The target was a CarD-like/TRCF RNAP-interacting domain-containing protein from a Chloroflexota bacterium.

Target sequence: MMQFKVGDYVVHFSYGPGQIVNLEKKQLFGGEARLYYEIMTPKNAVWVPVEPGAKSTLRSVTSKSDLSTYRQILKSKPTTLSKEHRVRHLELTDRLKNGSFQILCEVVRDLTAHGWSKPLSDVDAALLRRVYDNVCQEWSITANITIVEANKYIGALLSEAKQAHKDSS

Starting minibinder: MRRYFTVRVPLGDEEAVLVLNADEPNADEIAADFVEEMAERYPGIDVDKVAAWWADEDGEEPVLVEFVRRRR

Structure prediction before any mutation:
């Protein structure tokens, strides 16, 4: 049973948000023909076999009605991350296994805040950039705005949160 | 920890990518046929630049297993 159709916006666990542009039967390695999604992301044409739910590497983009919740998460008090680099990365990697939009927003909030007093390590900065870009890309799809507008909007939310933190200290 | 097998075929500034679940039987043979199909679809692919690997989630330390195709 197929979960998605041509035209659907999806998020791939590894390759981020994209649009299904084709559903194609392929016979690779002489076996039975299988259905594959072709997903167009900014840099990749990604092909994945159609899989039943638990094996799927795809989820729908978040719904527009939930964006107010995620806006509040981005502005909310950040969770303090471990000061030890290896512990922090294991915790973040474990949290990101879910890949839900809520988790992505929480990681953006928490990593951004971790860098307020001291610059992020290169590893942390790279992780934040990847998750931040994914949040902005998904937000832009869901809100039907450009990626430039999404970056500006999310950046403004995070700047507002930083100012609120500064005012309370 | 979720694992998967990835094949990347460069197409200039873009890539064609096949992603298979970790338990996919004959993943390397499927990857070889995918590369062959992409080479037919997009002439000029440099098969020496194709990369394949096993990966964890996109965490800090993914497990990469490159599998170089010598077909064609």
């Amino acid at each position: 049973m197929m979960q998605f159709k041509v035209g659907d916006y999806v998020v791939h666990f590894s390759y981020g948000p994209g649009q299904i542009v084709n559903l194609e039967k392929k016979q690779l390695f002489g076996g039975e023909a299988r259905l594959y999604y072709e997903i167009m992301t900014p840099k990749n044409a990604v092909w994945v076999p159609v899989e039943p739910g638990a094996k799927s590497t795809l989820r729908s983009v978040t719904s527009k009605s939930d964006l107010s919740t995620y806006r509040q998460i981005l502005k909310s008090k950040p969770t303090t991350l471990s000061k030890e680099h290896r512990v922090r990365h294991l915790e973040l990697t474990d949290r990101l296994k879910n890949g839900s939009f809520q988790i992505l927003c929480e990681v953006v909030r928490d990593l951004t805040a971790h860098g307020w007093s001291k610059p992020l390590s290169d590893v942390d900065a790279a992780l934040l950039r990847r998750v931040y870009d994914n949040v902005c890309q998904e937000w832009s799809i869901t809100a039907n705005i450009t990626i430039v507008e999404a970056n500006k909007y999310i950046g403004a939310l995070l700047s507002e949160a930083k100012q609120a933190h500064k005012d309370s200290s | 920890m979720r694992r998967y097998f990835t094949v990347r075929v460069p197409l200039g500034d873009e890539e064609a990518v096949l992603v298979l679940n970790a338990d996919e039987p004959n993943a390397d043979e499927i990857a070889a046929d995918f590369v062959e199909e992409m080479a037919e679809r997009y002439p000029g692919i440099d098969v020496d630049k194709v990369a394949a690997w096993w990966a964890d989630e996109d965490g800090e330390e993914p497990v990469l297993v490159e599998f170089v195709r010598r077909r064609r």

All structures and effects were computed, not measured, with each outcome drawn from a comparison of predicted interfaces.

Trial 1 applied R2Q+D33Q to the starting design. Binder Arg2 had rested on target Phe13, while Asp33, in the binder's first helix, lay against target Leu28 and hydrogen-bonded to the Phe29 backbone. Predicted binding was greatly reduced. The model could no longer place the binder reliably, and either mutation could have been responsible. The start remained the working design.

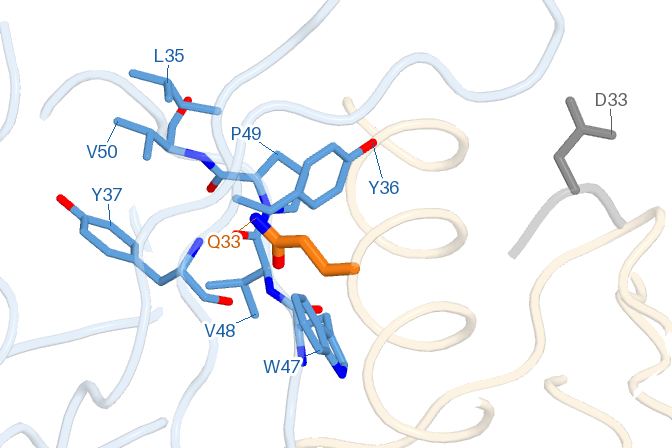
D33Q overlaid on the earlier pose near target Tyr36, Trp47 and Pro49, with the old side chain gray, the new one orange and target residues blue. Dashes in these pictures mark polar contacts in a single prediction; the discussion ignores those that don't recur across predictions.

Trial 2 introduced A16L in the binder's second strand, where alanine had only grazed target Ala45. The mutation was predicted to be helpful and entered the working design. Leu16 packed against target Trp47, probably covering ring surface that a methyl group could not reach. Binder Thr6 and Glu14 gained contacts with target Tyr15 and Lys43, while Asn21 lost its hydrogen bond to the target Lys55 backbone and Glu57 left target Phe13.

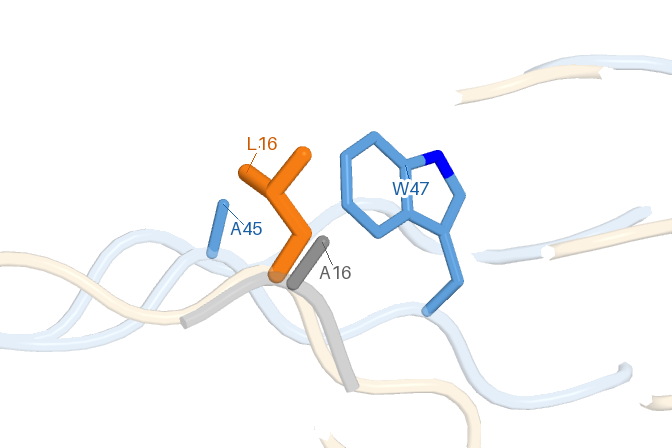
A16L with target Ala45 and Trp47.

Trial 3 combined two loop mutations, E24K+E57L. Binder Glu24 had formed a salt bridge with target Arg34, despite lying near target Glu51, and binder Glu57 had touched target Lys97. The variant was far less likely to bind, by the model, and was dropped. No dependable complex emerged. Repulsion between the new lysine and Arg34 was a plausible cause, though removing the acid beside Lys97 may also have mattered.

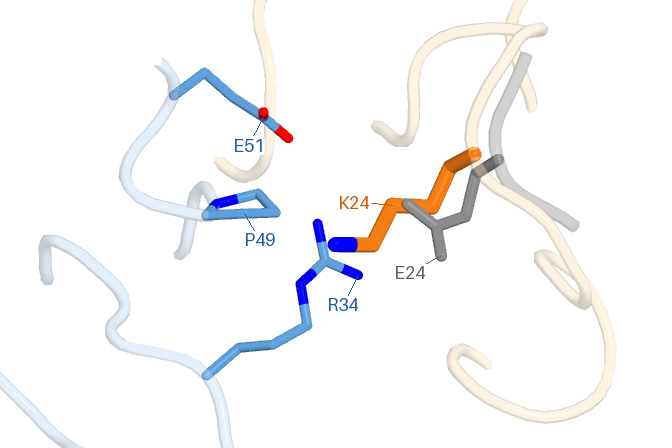
E24K superimposed on the earlier pose, with target Arg34, Pro49 and Glu51.

Trial 4 made E24L alone, replacing the acid that paired with target Arg34 with a neutral side chain. This was expected to reduce affinity, so Glu24 stayed. The leucine found no lasting partner, and neighboring binder Asp23 lost its salt bridge to target Lys55. The loop's charge pairs were apparently worth more than relief from any repulsion by target Glu51.

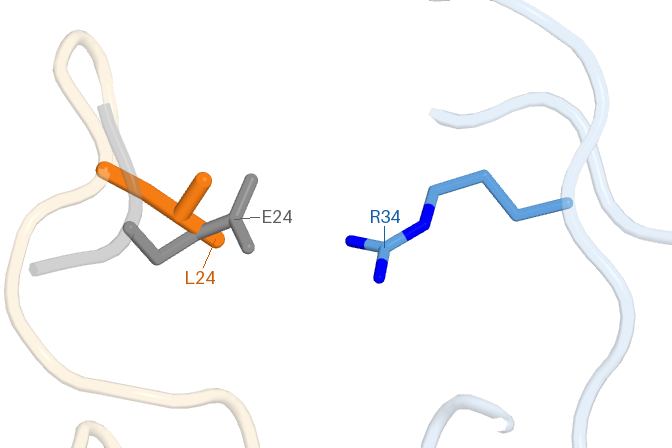
E24L with target Arg34.

Trial 5 tested V17I+R41F. Binder Val17 had packed against target Tyr15, Asn44 and Val46, and its backbone paired with Ala45 and Trp47, joining a binder strand to a target strand. Arg41, on the binder helix, had formed a salt bridge with the target's own Glu24, near target Lys26. The pair was predicted to be very harmful and was discarded. The binder's position became uncertain. Phenylalanine could not have kept the salt bridge, but its effect could not be separated from the isoleucine's.

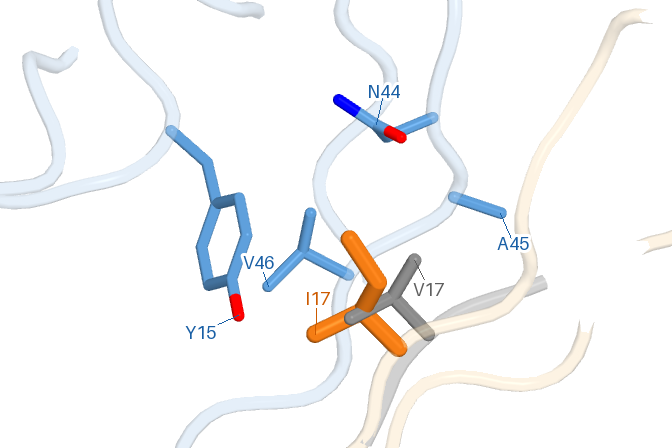
V17I with target Tyr15, Asn44, Ala45 and Val46.

In trial 6, D33S+R41L changed the helix residues that had met the target's Leu28–Phe29 loop and its Glu24, respectively. Predicted binding was reduced, and neither mutation was kept. Ser33 still touched Leu28 and hydrogen-bonded to its backbone instead of Phe29's, while Leu41 made no consistent contact. Binder Phe34 reached target Leu28, and Val19 left target His12. Since serine partly replaced the aspartate's interactions, the missing salt bridge was the likelier cause, though unproven.

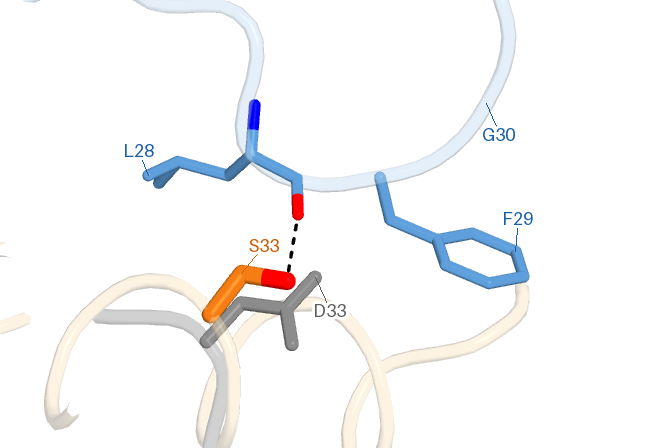
D33S with target Leu28, Phe29 and Gly30.

Trial 7 made Y4F in the binder's first strand, where tyrosine had lain against target Phe13 and Ser14 and hydrogen-bonded to the serine. The mutation was predicted to be harmless, but without a gain it was not adopted. Phe4 lacked that bond and packed on target Ser14 and Thr57, suggesting that the hydroxyl was dispensable. Binder Asn21 switched its hydrogen bond from target Glu51 to the Lys55 backbone.

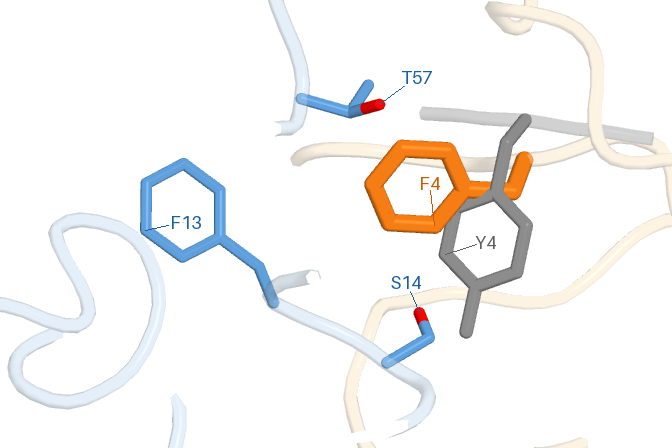
Y4F with target Phe13, Ser14 and Thr57.

Trial 8, V17W, enlarged the binder strand residue that sat against target Tyr15, Asn44 and Val46. Predicted binding was essentially unchanged, and valine was retained. Tryptophan kept those partners and the backbone pairing. Binder Tyr4 picked up target His12, while Val19 lost His12 and Val48, and Asn21 lost its bond to Glu51. The site seemed to have room for bulk, which shifted suspicion in trial 5 toward R41F, although isoleucine had not been tested alone.

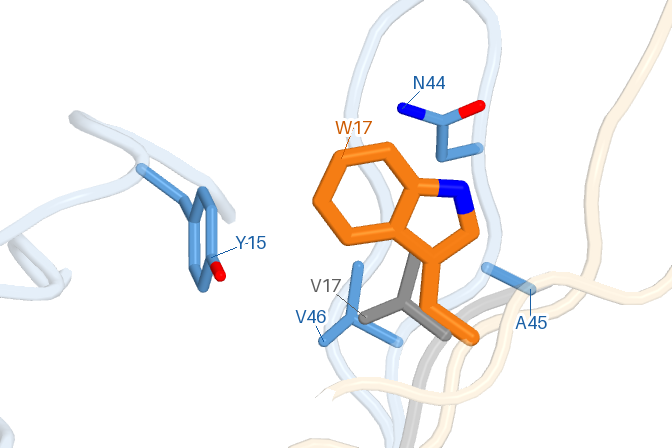
V17W with target Tyr15, Asn44, Ala45 and Val46.

Trial 9 paired D13W+V19I. Binder Asp13, in a loop, had just brushed target Lys43. Val19 had packed on target His12, Tyr15 and Val48, with a backbone hydrogen bond to Trp47. The variant was expected neither to help nor to hurt and was set aside. Trp13 only skimmed target Pro42 and Lys43, so its ring probably buried little surface. Ile19 traded Val48 for Val46 and otherwise behaved like valine.

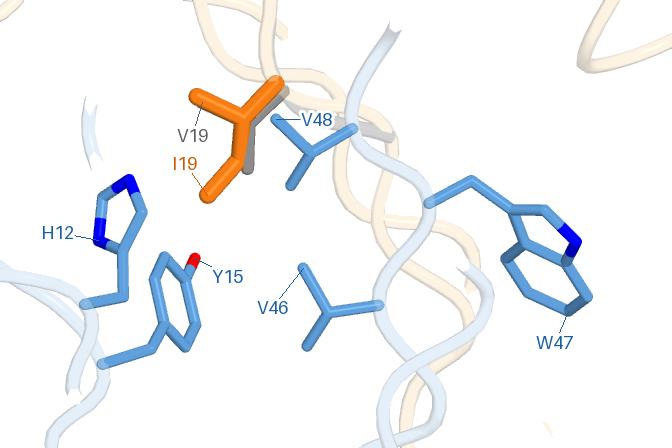
V19I with target His12, Tyr15, Val46, Trp47 and Val48.

Trial 10 reversed a helix charge with E29K, where binder Glu29 had leaned on target Phe29. By the model, the variant was about as likely to bind as the working design, which stayed as it was. Lysine kept the ring contact, although binder Asn21 lost its bond to target Glu51. The packing presumably relied on side-chain carbons, which both residues offered, more than on charge.

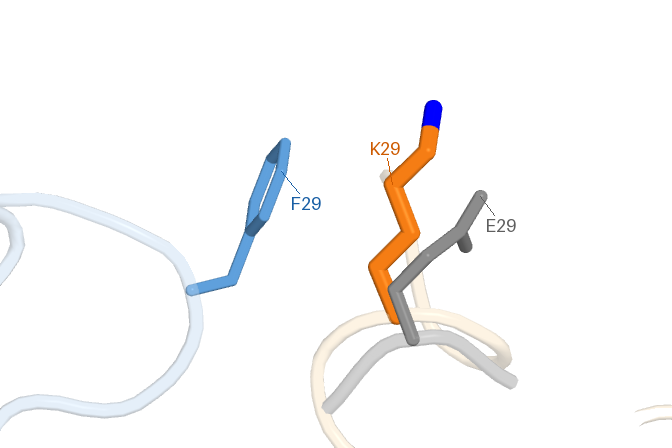
E29K with target Phe29.

Trial 11 introduced E15H+F34L. Binder Glu15 had made backbone hydrogen bonds with target Lys43 and Ala45 and also bonded to Asn44, while Phe34, on the helix, had packed against target Trp47. The pair was expected to reduce affinity sharply and was rejected. The model found no convincing arrangement of the two chains. Losing the aromatic partner of Trp47 or disturbing the end of the paired strand could each have explained this.

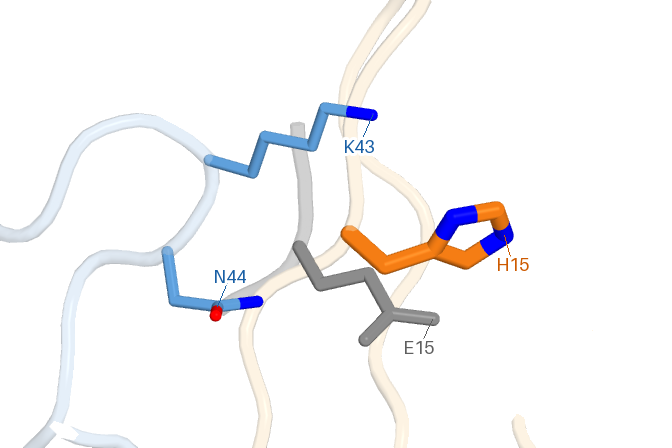
E15H placed on the earlier pose, with target Lys43 and Asn44.

Trial 12 shortened two binder side chains with E14D+E29N. Glu14 had rested on target Lys43, and Glu29 on target Phe29. Predicted binding stayed about level, and the working design did not change. Asp14 scarcely reached the lysine, while Asn29 still met the ring. Binder Val19 lost target Val48, and Asn21 lost its bond to Glu51. Neither glutamate appeared essential.

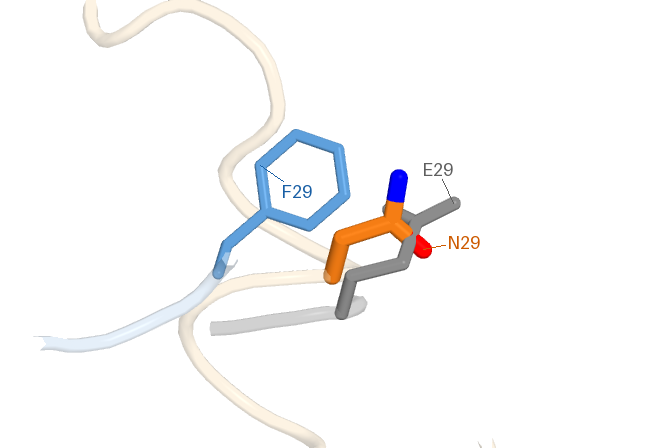
E29N with target Phe29.

Trial 13 made E14R+E15R at the start of the binder's second strand, where the glutamates had contacted target Lys43, Asn44 and Ala45. Predicted binding was improved, and both arginines joined Leu16 in the working design. Arg14 made only glancing contact with Lys43 and Ala45. Arg15 preserved the backbone pairing and the hydrogen bond to Asn44, and now also packed against that residue. On the neighboring binder strand, Thr6 went from packing on target Tyr15 to hydrogen-bonding with it, and Arg8 came to lie against it. These additions may have explained the gain, but neither arginine could be credited alone.

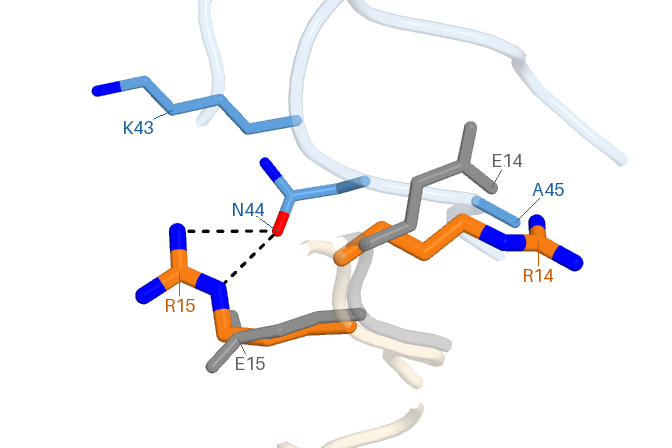
E14R+E15R with target Lys43, Asn44 and Ala45.

Trial 14 tested L20I+N26L. Leu20, on the binder's second strand, had packed on target Pro49, and Asn26, in the following loop, on target Phe29. The mutations were expected to hurt and were not kept. Both new residues held the same partners, but hydrogen bonds disappeared from binder Tyr4 to target Ser14 and from Thr6 and Arg8 to target Tyr15. A subtle shift of the binder's sheet was possible, but the local contacts did not explain the result.

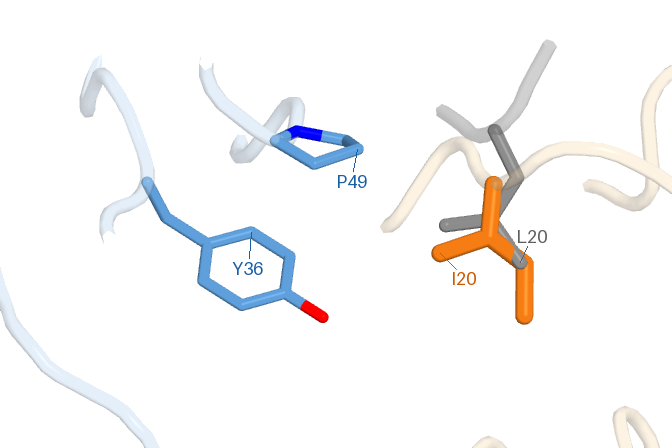
L20I with target Tyr36 and Pro49.

Trial 15 brought E29R+E37D to the binder helix. Glu29 had touched target Phe29, and Glu37 had formed a salt bridge with target Lys26 while lying near target Glu24. The pair was predicted to be harmless, with no benefit, and was left out. Arg29 stayed on the ring and Asp37 kept the salt bridge, suggesting that a shorter acid sufficed. The Thr6 and Arg8 hydrogen bonds to target Tyr15 vanished here too, so their loss alone was unlikely to explain trial 14.

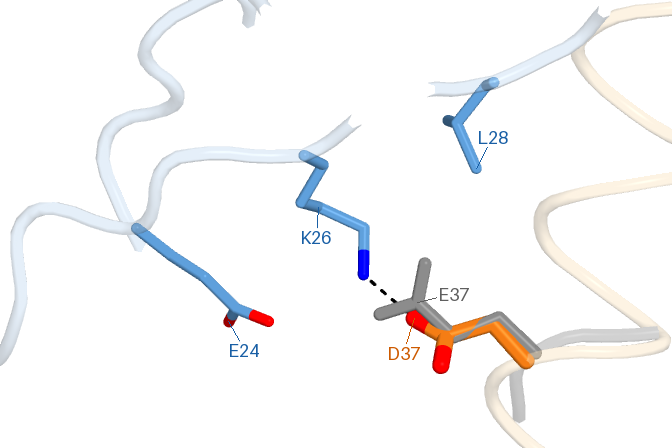
E37D with target Glu24, Lys26 and Leu28.

In trial 16, N21T+N26E replaced binder asparagines that had lain against target Glu51 and Phe29, respectively. No appreciable change in affinity was expected, and the working design stood. Thr21 had no regular partner, Glu26 remained on Phe29, and binder Leu18 gained target Leu28. The hydrogen bonds lost in trial 14 were lost again without a predicted penalty, further evidence that they contributed little.

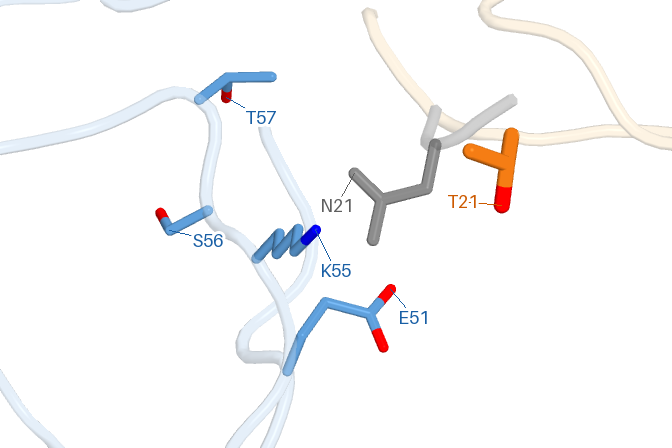
N21T with target Glu51, Lys55, Ser56 and Thr57.

Trial 17 made V35A at a binder helix position with no persistent target contact. Predicted binding was about the same, and valine stayed. Alanine also remained clear of the target, so the trimming probably left the interface alone.

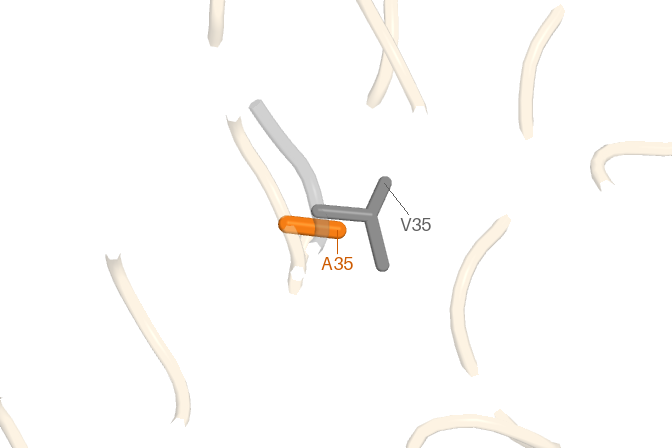
V35A, with no target residue near enough to draw.

Trial 18 made V47I in a binder loop, where valine had not consistently touched the target. The mutation was expected to have little effect and was not taken up. Isoleucine was likewise out of reach, which probably left its extra carbon nothing to contribute to the interface.

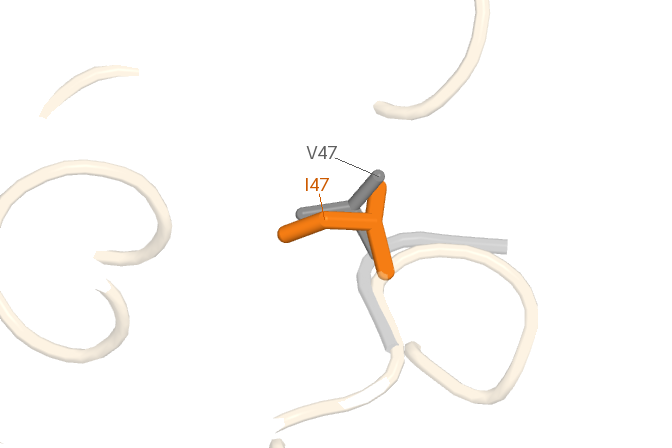
V47I, with no target residue close enough to show.

The best design overall was that of trial 13, carrying E14R+E15R+A16L. It was far more likely to bind than the start, by the model, and its interface was predicted with confidence.

Final sequence: MRRYFTVRVPLGDRRLVLVLNADEPNADEIAADFVEEMAERYPGIDVDKVAAWWADEDGEEPVLVEFVRRRR

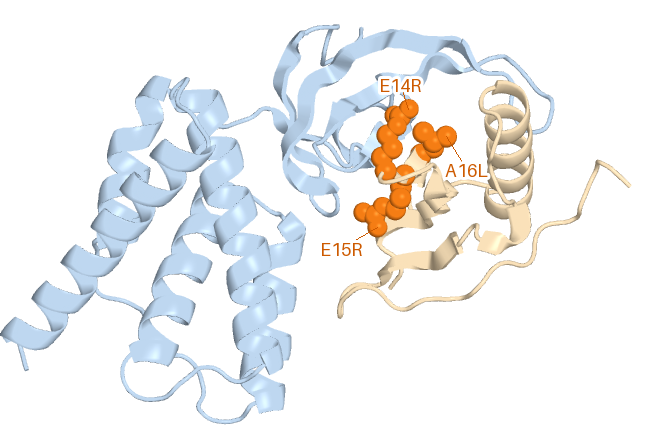
The final complex, with the target pale blue, the binder pale orange and the side chains changed from the start as orange spheres.

The predictions favored a binder strand whose backbone, at positions 15, 17 and 19, paired with target Lys43, Ala45 and Trp47. Nonpolar side chains lined this pairing. Binder Leu16, Leu18, Phe34 and Met38 gathered on target Trp47, Val17 and Val19 met target Tyr15, and Leu20 covered target Pro49. Leucine in place of alanine at 16 was the only gain traced to a single mutation, while arginines at 14 and 15 were favored as a pair.

Around this core, the predictions favored complementary charges, most clearly an acid at binder position 24 facing target Arg34. Arg41 opposite target Glu24 and Asp33 against the target's Leu28–Phe29 loop also looked worth preserving, although neither was mutated alone. The E15H+F34L and L20I+N26L combinations were disfavored too. Binder position 29 accepted varied polar residues, 4 took either tyrosine or phenylalanine, and 37 took either acid. Extra bulk at 13 or 17 brought no predicted gain, and every variant that replaced Glu24 or Arg41 with a hydrophobic residue was predicted to bind less well.